# Editing an antibody Fv against dihydrodipicolinate reductase

Target, dihydrodipicolinate reductase from Rhodobacterales: MRLTVFLLLSFSFSLARAESTLTGEAFDAFTKGHTLYYSQNGTIYGAESYFDNARVRWSFLDGNCIFGQWYQEGELICFDYGSDLAVQCWRFFKGENGLVAQFDGDDDSVPLYEAFRAPSPLECPGPDVGV

Starting Fv, numbered sequentially along each chain: VH: QVQLVQSGAEVRKPGASVKVSCKASGDTSTVIIFSWVRQAPGQGLEWMGGIFPKVQAANYAQAFQGRVTITANESTSTAYMELSSLRSEDTAIYYCARNVGKTVHLGYWGAGTLVTVSS VL: DIQMTQSPSTLSASIGDRVTITCRASEGINNGLAWYQQKPGKAPKLLIYKASTLQSGAPSRFSGSGSGTDFTLTISSLQPDDFATYYCQQYFNPPWTFGGGTKLEIK

The predicted pose of the binder on its target:
Amino acid sequence: MRLTVFLLLSFSFSLARAESTLTGEAFDAFTKGHTLYYSQNGTIYGAESYFDNARVRWSFLDGNCIFGQWYQEGELICFDYGSDLAVQCWRFFKGENGLVAQFDGDDDSVPLYEAFRAPSPLECPGPDVGV
Amino acid sequence: QVQLVQSGAEVRKPGASVKVSCKASGDTSTVIIFSWVRQAPGQGLEWMGGIFPKVQAANYAQAFQGRVTITANESTSTAYMELSSLRSEDTAIYYCARNVGKTVHLGYWGAGTLVTVSS
Amino acid sequence: DIQMTQSPSTLSASIGDRVTITCRASEGINNGLAWYQQKPGKAPKLLIYKASTLQSGAPSRFSGSGSGTDFTLTISSLQPDDFATYYCQQYFNPPWTFGGGTKLEIK
């Protein structure tokens, strides 16, 4: 009886899944040749430059940058930055004014939102905006 | 104290362009982001877009994409907004505003620039 | 776009009244909400950010509450200086949209 009411509410939550994750091909087309500056809850978080062949350059905007590559793993876009970071996988969605990224390791984390984009790649060492 | 000084009022005919400037002074922040917000007579506030001058990164509200260009000169702490193909409904006060800290909410505002579009 | 619906659009109140203004987001915005006050002929002025944090220099009679989709601005005891138009704005998900405004008028 209460389970039946919950099942109806659960099916209502299925409408949120109408936001399809980007495939690797779509992600590449939307990001390649740009640098995306992400915010989290309205706070500037970090930036990533996207190059040919799935190459990336990331900065936490603390005066440092790191290099890596992305690849598609199912519906996830995963980032490998080499020896000092575990591989990080994200679900990407296309919002009205840019990308939305949801971290796979914690479904309750606040998404990253593309706040700005630039045509120029990050210069390393990366920008320092006080972390 | 952060102060935003905007350029003076403008009058234009339909089909023309207008460019408004906004100079920030007294600012020691490491994250300086300008936004442009317009307000038509008797209407509410509308975010048009913004720019992060240090890294020359911008974003535009979709309603203005293709007609608005936001640029900045980091060394002079000056942002610019150019609106093209003006129509009478573009008559409005155009505000520049600036973020607080590392967040994008708008803590500092210019006095506004009236742009009048009339034939 | 996240749509921000303010209510009421116009509110009449007397000096000393407790006033509440509401703002509803079409999607969850966590606490990424700001409140602004605008007087005629003047630029908007930030009152509250992060839904409930009072901006430095704003009067303590202003308070904000809410998270997710439903937010409230409260003026505990209305003063003559408070007659203005109030706007909410979400800054969680671009574009950073404003509510339609609430004009607070003297009764």

All structures and outcomes here are computed rather than measured, with each edit's effect inferred from the predicted interface.

## Design 1

What does VH Gln56Ile + VL Pro95Thr do to the starting Fv?

Prediction: It ranks far worse, and the start remains the running best. VH Gln56 only grazes target Arg117 to Pro119, while VL Pro95 rests against target Asn97. Losing proline's rigidity may unsettle CDR-L3, but the variant cannot be placed reliably enough to tell.

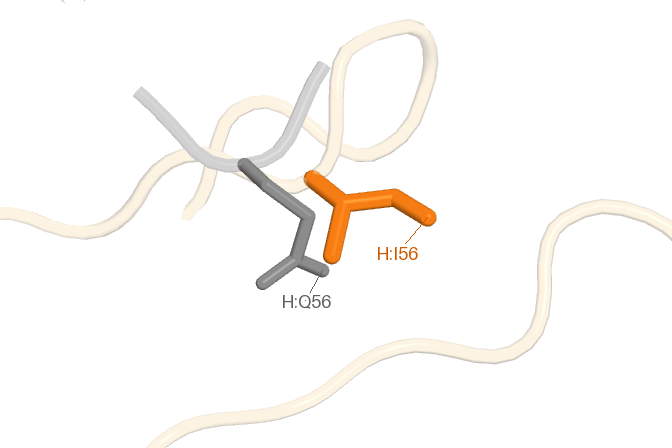
VH Gln56Ile, with no target residue near enough to draw; close-ups show old side chains gray, new ones orange and target residues blue. Only one of the repeated predictions is pictured each time, with dashes for its possible hydrogen bonds; a bond that most other predictions lack is treated as absent in the text.

## Design 2

How does VH Ile33Leu + VL Asn30Lys fare?

Prediction: It comes out far behind and is dropped. VH Ile33 lies against target Ile44 and Phe116, and VL Asn30 against target Asn41. Altered branching or a long, charged side chain could spoil these fits, though the variant's pose is too uncertain to show it.

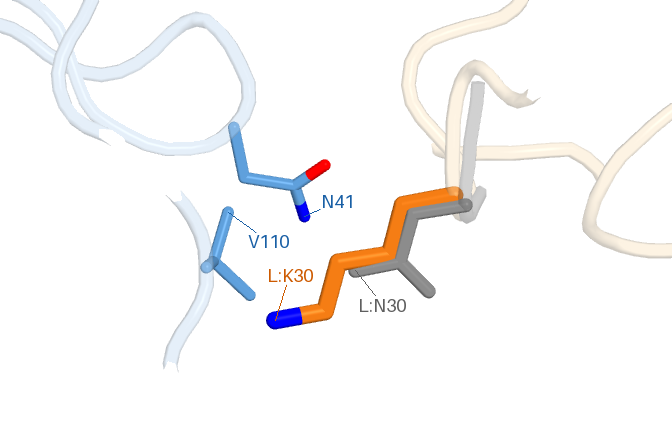
VL Asn30Lys, laid onto the earlier pose, with target Asn41 and Val110.

## Design 3

What follows from VH Val31Phe + VL Phe92Tyr?

Prediction: Predicted affinity increases, making this the running best. In CDR-H1, Phe31 keeps valine's contact with target Val129 and also reaches target Ile44, plausibly burying more hydrophobic surface. VL Tyr92 touches target Asn41, Val110 and Tyr113, as phenylalanine did. VH Val104 also meets target Ile44, while VH Thr30 loses its hydrogen bond to the target's Val129 backbone. Neither edit can take sole credit.

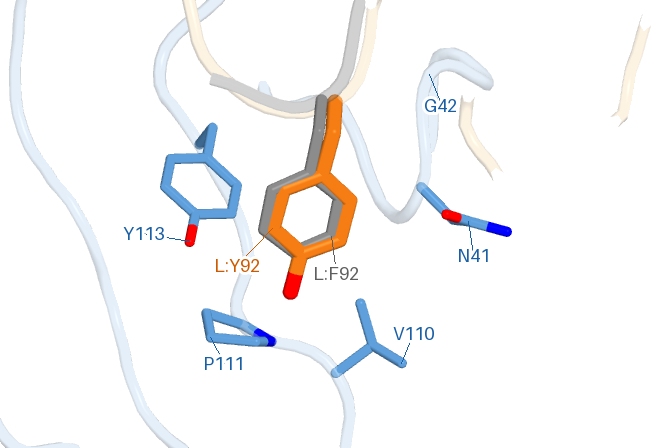
VL Phe92Tyr with target Asn41, Val110 and Tyr113.

## Design 4

Where does VH Phe52Leu + VH Lys102Arg + VL Asn31Asp lead?

Prediction: The design ranks better, and all three edits carry forward. In CDR-H3, Arg102 retains lysine's backbone pairing with target Ile44, adds contact with target Thr43 and hydrogen-bonds to the backbone of target Ile44 and Phe60. Its guanidinium group is well suited to backbone carbonyls, which may contribute.

In CDR-H2, Leu52 touches target Tyr37 and Phe116, where phenylalanine in the running best reached only Tyr37. VL Asp31 preserves the hydrogen bond to target Asn41. VH Thr103 loses its bond to target Thr43, and VL Asn30 its packing against target Asn41.

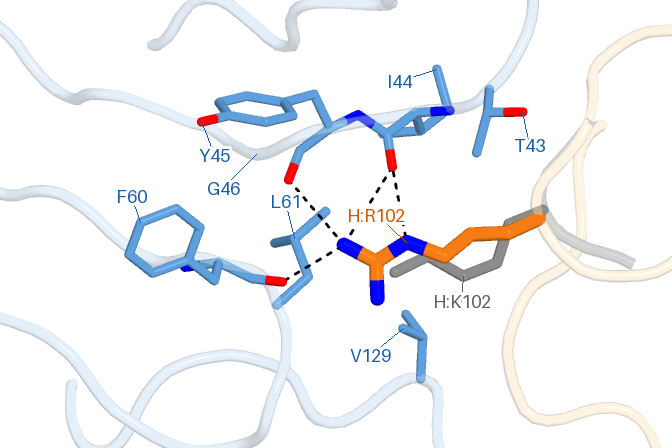
VH Lys102Arg with target Thr43, Ile44 and Phe60.

## Design 5

What happens with VH Arg102Phe + VL Asn93Ile?

Prediction: The pair is predicted to impair binding and is set aside. VH Phe102 keeps the backbone pairing with target Ile44, but its ring cannot supply arginine's other hydrogen bonds, a likely cost. VL Ile93 touches target Tyr113 just as asparagine does.

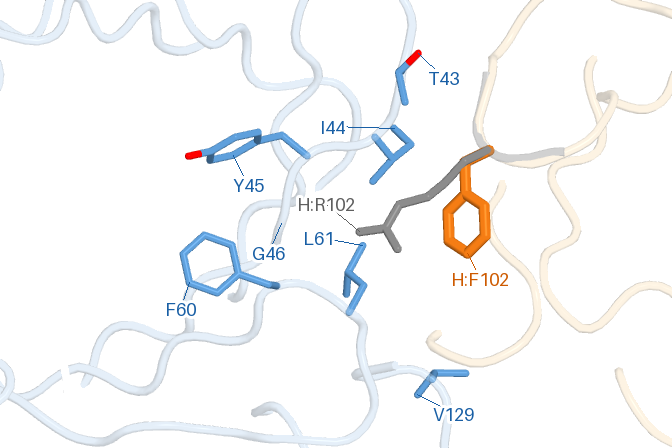
VH Arg102Phe with target Thr43, Ile44 and Phe60.

## Design 6

How does VL Gly32Gln + VL Tyr92Phe compare with the running best?

Prediction: It ranks far worse, so design 4 stays. VL Gly32 merely brushes target Asn41, whereas glutamine presses against target Asn41 and Gly42. VL Phe92 keeps tyrosine's partners. The hydrogen bond to target Asn41 passes from VL Asp31 to VL Asn30, and VL Pro94 reaches target Ala115. Glutamine may crowd this loop, but the contacts hardly explain so large a drop.

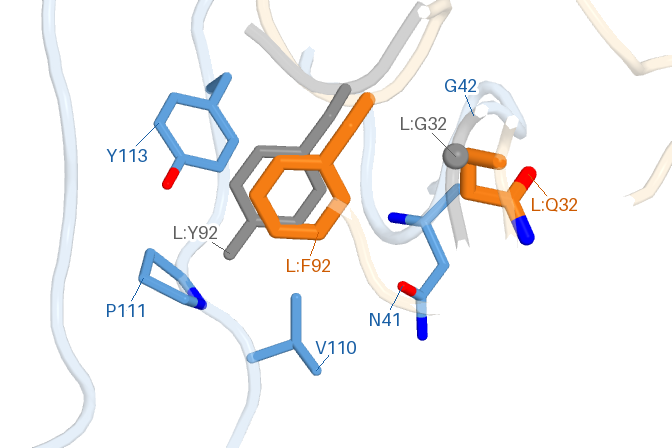
VL Gly32Gln + VL Tyr92Phe with target Asn41, Gly42, Val110 and Tyr113.

## Design 7

What about VL Tyr92Phe + VL Asn93Pro + VL Trp96Phe, all in CDR-L3?

Prediction: This design is predicted to bind worse and is not kept. VL positions 92 and 93 retain their partners, and VL Pro94 gains target Asn97. However, VL Trp96 lies against target Ala115 and Phe116, while the smaller phenylalanine makes no lasting contact. That lost reach is a plausible cause.

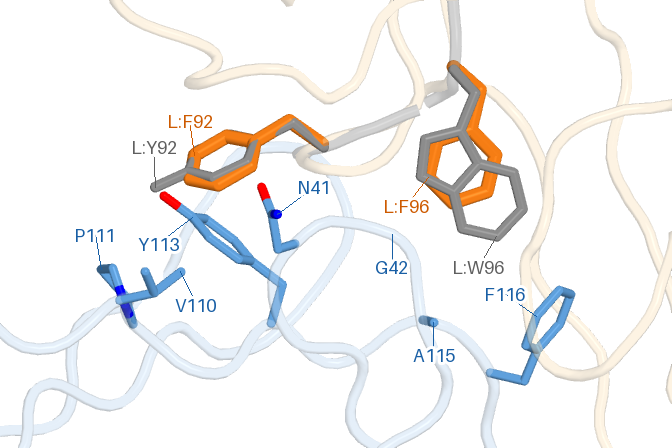
VL Tyr92Phe + VL Trp96Phe with target Asn41, Tyr113, Ala115 and Phe116.

## Design 8

What is the effect of VH Ile51Tyr + VL Tyr91Leu?

Prediction: Predicted affinity decreases, leaving design 4 in place. VH position 51 only skims target Phe116 with either side chain. VL Leu91 trades tyrosine's packing against target Gly42 for a backbone hydrogen bond, and VL Lys50 gains bonds to target Asn41 and Thr43. These may not repay the loss of a flat ring against glycine.

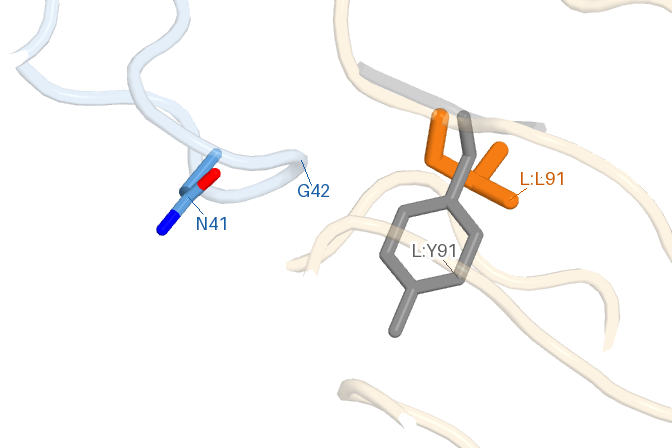
VL Tyr91Leu with target Asn41 and Gly42.

## Design 9

How does CDR-H3 respond to VH Arg102Gly + VH Val104Ile?

Prediction: The design comes out behind and is discarded. VH Gly102 loses arginine's hydrogen bonds, including the backbone pairing with target Ile44, perhaps through added flexibility. VH Ile104 still bonds to and touches target Gly42 but loses target Ile44. The bond from VL Asp31 to target Asn41 also disappears.

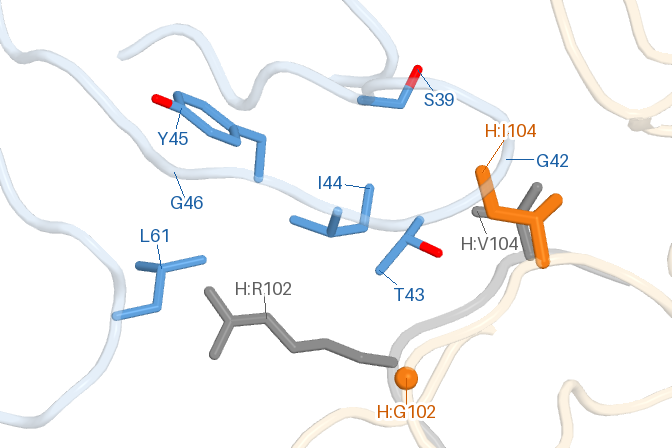
VH Arg102Gly + VH Val104Ile with target Gly42, Thr43 and Ile44.

## Design 10

What comes of VH Phe31Trp + VH Gly50Arg + VL Pro94Ala?

Prediction: It falls far behind design 4, which stays. In the running best, VH Phe31 meets target Ile44, Leu61 and Val129, VH Gly50 sits just within reach of target Phe116, and VL Pro94 leans on target Tyr113. Arginine may not fit in glycine's space, but without a trustworthy pose no edit can be singled out.

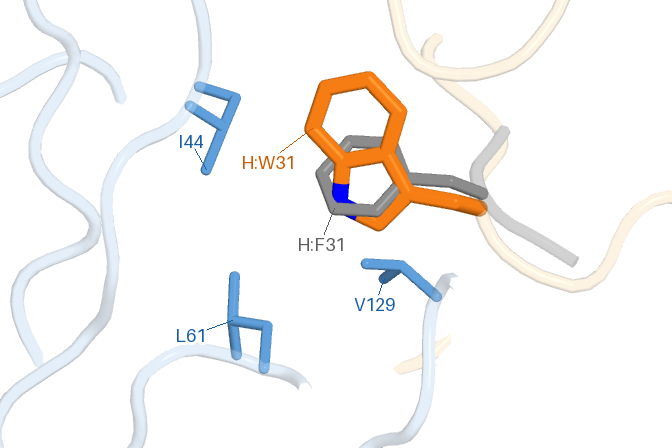
VH Phe31Trp, laid onto the earlier pose, with target Ile44, Leu61 and Val129.

## Design 11

How does VH Thr103Glu + VL Trp96Phe rank?

Prediction: It ranks worse and is not carried forward. VH Glu103 hydrogen-bonds to target Thr43, which threonine only grazes in the running best. VL Phe96 again lets go of target Ala115 and Phe116, suggesting, with design 7, that tryptophan's larger ring matters.

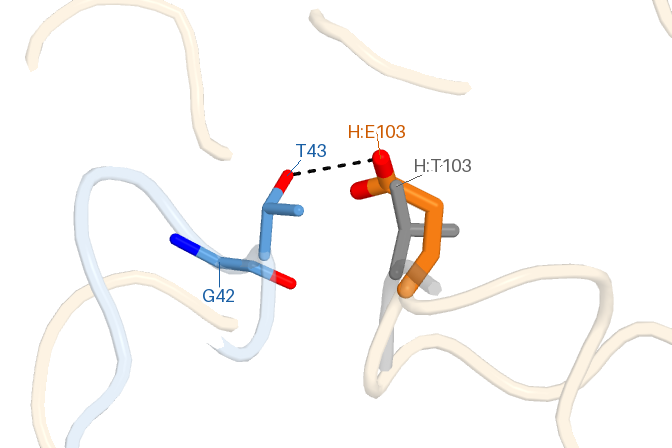
VH Thr103Glu with target Gly42 and Thr43.

## Design 12

And VH Thr103Glu + VL Tyr92Phe?

Prediction: Predicted affinity decreases, so design 4 holds. This time VH Glu103, like threonine, only brushes target Gly42 and Thr43, and VL Phe92 keeps tyrosine's partners. The contacts leave the drop unexplained. Every design restoring VL Phe92 ranks worse, hinting that the hydroxyl helps, though that edit never appears alone.

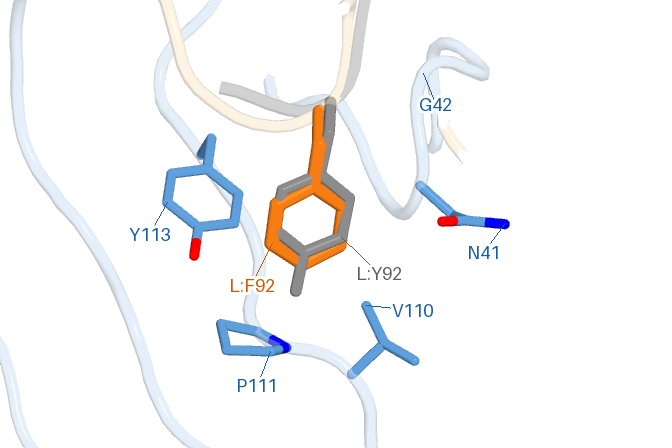
VL Tyr92Phe with target Asn41, Val110 and Tyr113.

## Design 13

What does VH Gly50Phe + VH Leu52Trp + VL Asn30Tyr bring?

Prediction: It is predicted to bind far worse and is dropped. Each ring adds contact: VH Phe50 covers target Ala115 and Phe116, VH Trp52 extends leucine's reach to target Leu61 and Val129, and VL Tyr30 settles against target Val110, which asparagine only skims. VL Tyr91 also gains a backbone bond to target Gly42. Yet VH Ala57 loses target Tyr37, Arg117 and Ala118, suggesting that the bulk pushes part of CDR-H2 away.

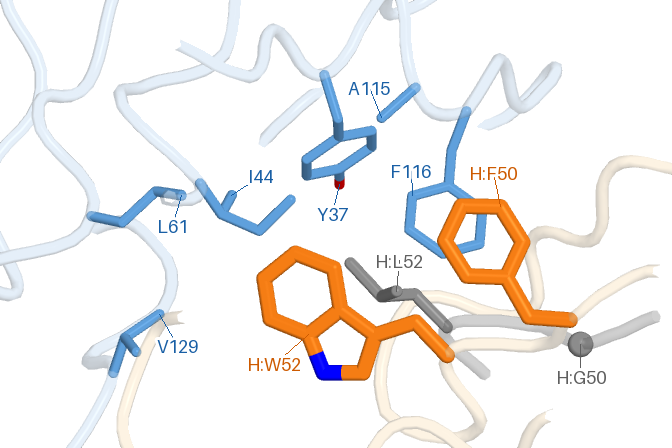
VH Gly50Phe + VH Leu52Trp with target Tyr37, Leu61, Ala115 and Phe116.

## Design 14

What changes with VH Val55Tyr + VH Ala58Thr?

Prediction: The pair is predicted to improve binding and becomes the running best. In CDR-H2, Tyr55 keeps valine's contact with target Tyr37 and extends to target Leu61, plausibly covering more hydrophobic surface. VH Thr58 preserves alanine's backbone pairing with target Arg117. Elsewhere, VH Thr103 bonds to target Thr43, and VL Asn30 bonds to and touches target Asn41. The edits' separate shares are unknown.

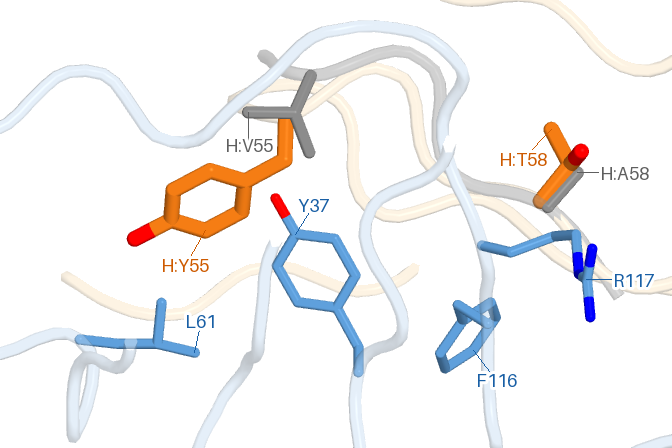
VH Val55Tyr + VH Ala58Thr with target Tyr37, Leu61 and Arg117.

## What this target wants from a binder

Design 14, which includes the edits of designs 3 and 4, is the overall best. It ranks far better than the start, with a confidently predicted interface.

Its sequence: VH: QVQLVQSGAEVRKPGASVKVSCKASGDTSTFIIFSWVRQAPGQGLEWMGGILPKYQATNYAQAFQGRVTITANESTSTAYMELSSLRSEDTAIYYCARNVGRTVHLGYWGAGTLVTVSS VL: DIQMTQSPSTLSASIGDRVTITCRASEGINDGLAWYQQKPGKAPKLLIYKASTLQSGAPSRFSGSGSGTDFTLTISSLQPDDFATYYCQQYYNPPWTFGGGTKLEIK

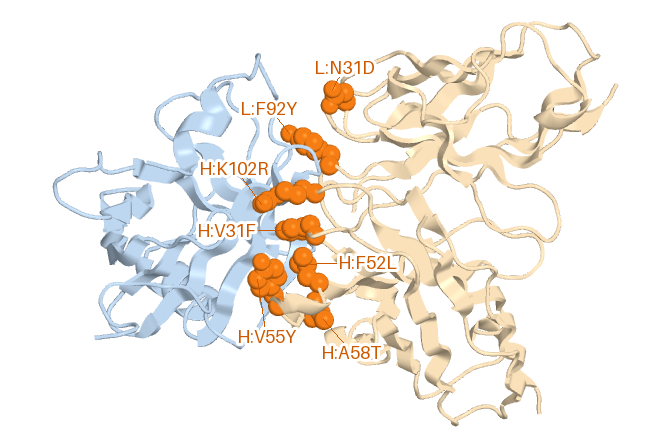
The final complex, target pale blue and binder pale orange, with side chains that differ from the start as orange spheres.

The predictions favor hydrophobic cover for target Tyr37, Ile44, Leu61 and Phe116: aromatic rings at VH 31 and 55, aliphatic side chains at VH 33 and 52, and a large tryptophan at VL 96. In CDR-L3, they also favor tyrosines at 91 and 92, facing target Gly42 and Tyr113 respectively, and keeping the prolines at 94 and 95.

Backbone pairing anchors the modelled interface, joining VH Thr58, Arg102 and Val104 to target Arg117, Ile44 and Gly42. Arginine's hydrogen-bond donors appear to suit the target backbone nearby. Small polar side chains match VH Asn59 with target Asn97, VH Thr103 with target Thr43, and VL Asn30 and Asp31 with target Asn41.

The predictions disfavor bulk at VH Gly50, VL Asn30 and VL Gly32, glutamate at VH 103, and giving up VH Arg102 or VL Trp96. Because edits always come in combination, each positional preference is an inference, and added contacts alone do not ensure better predicted binding.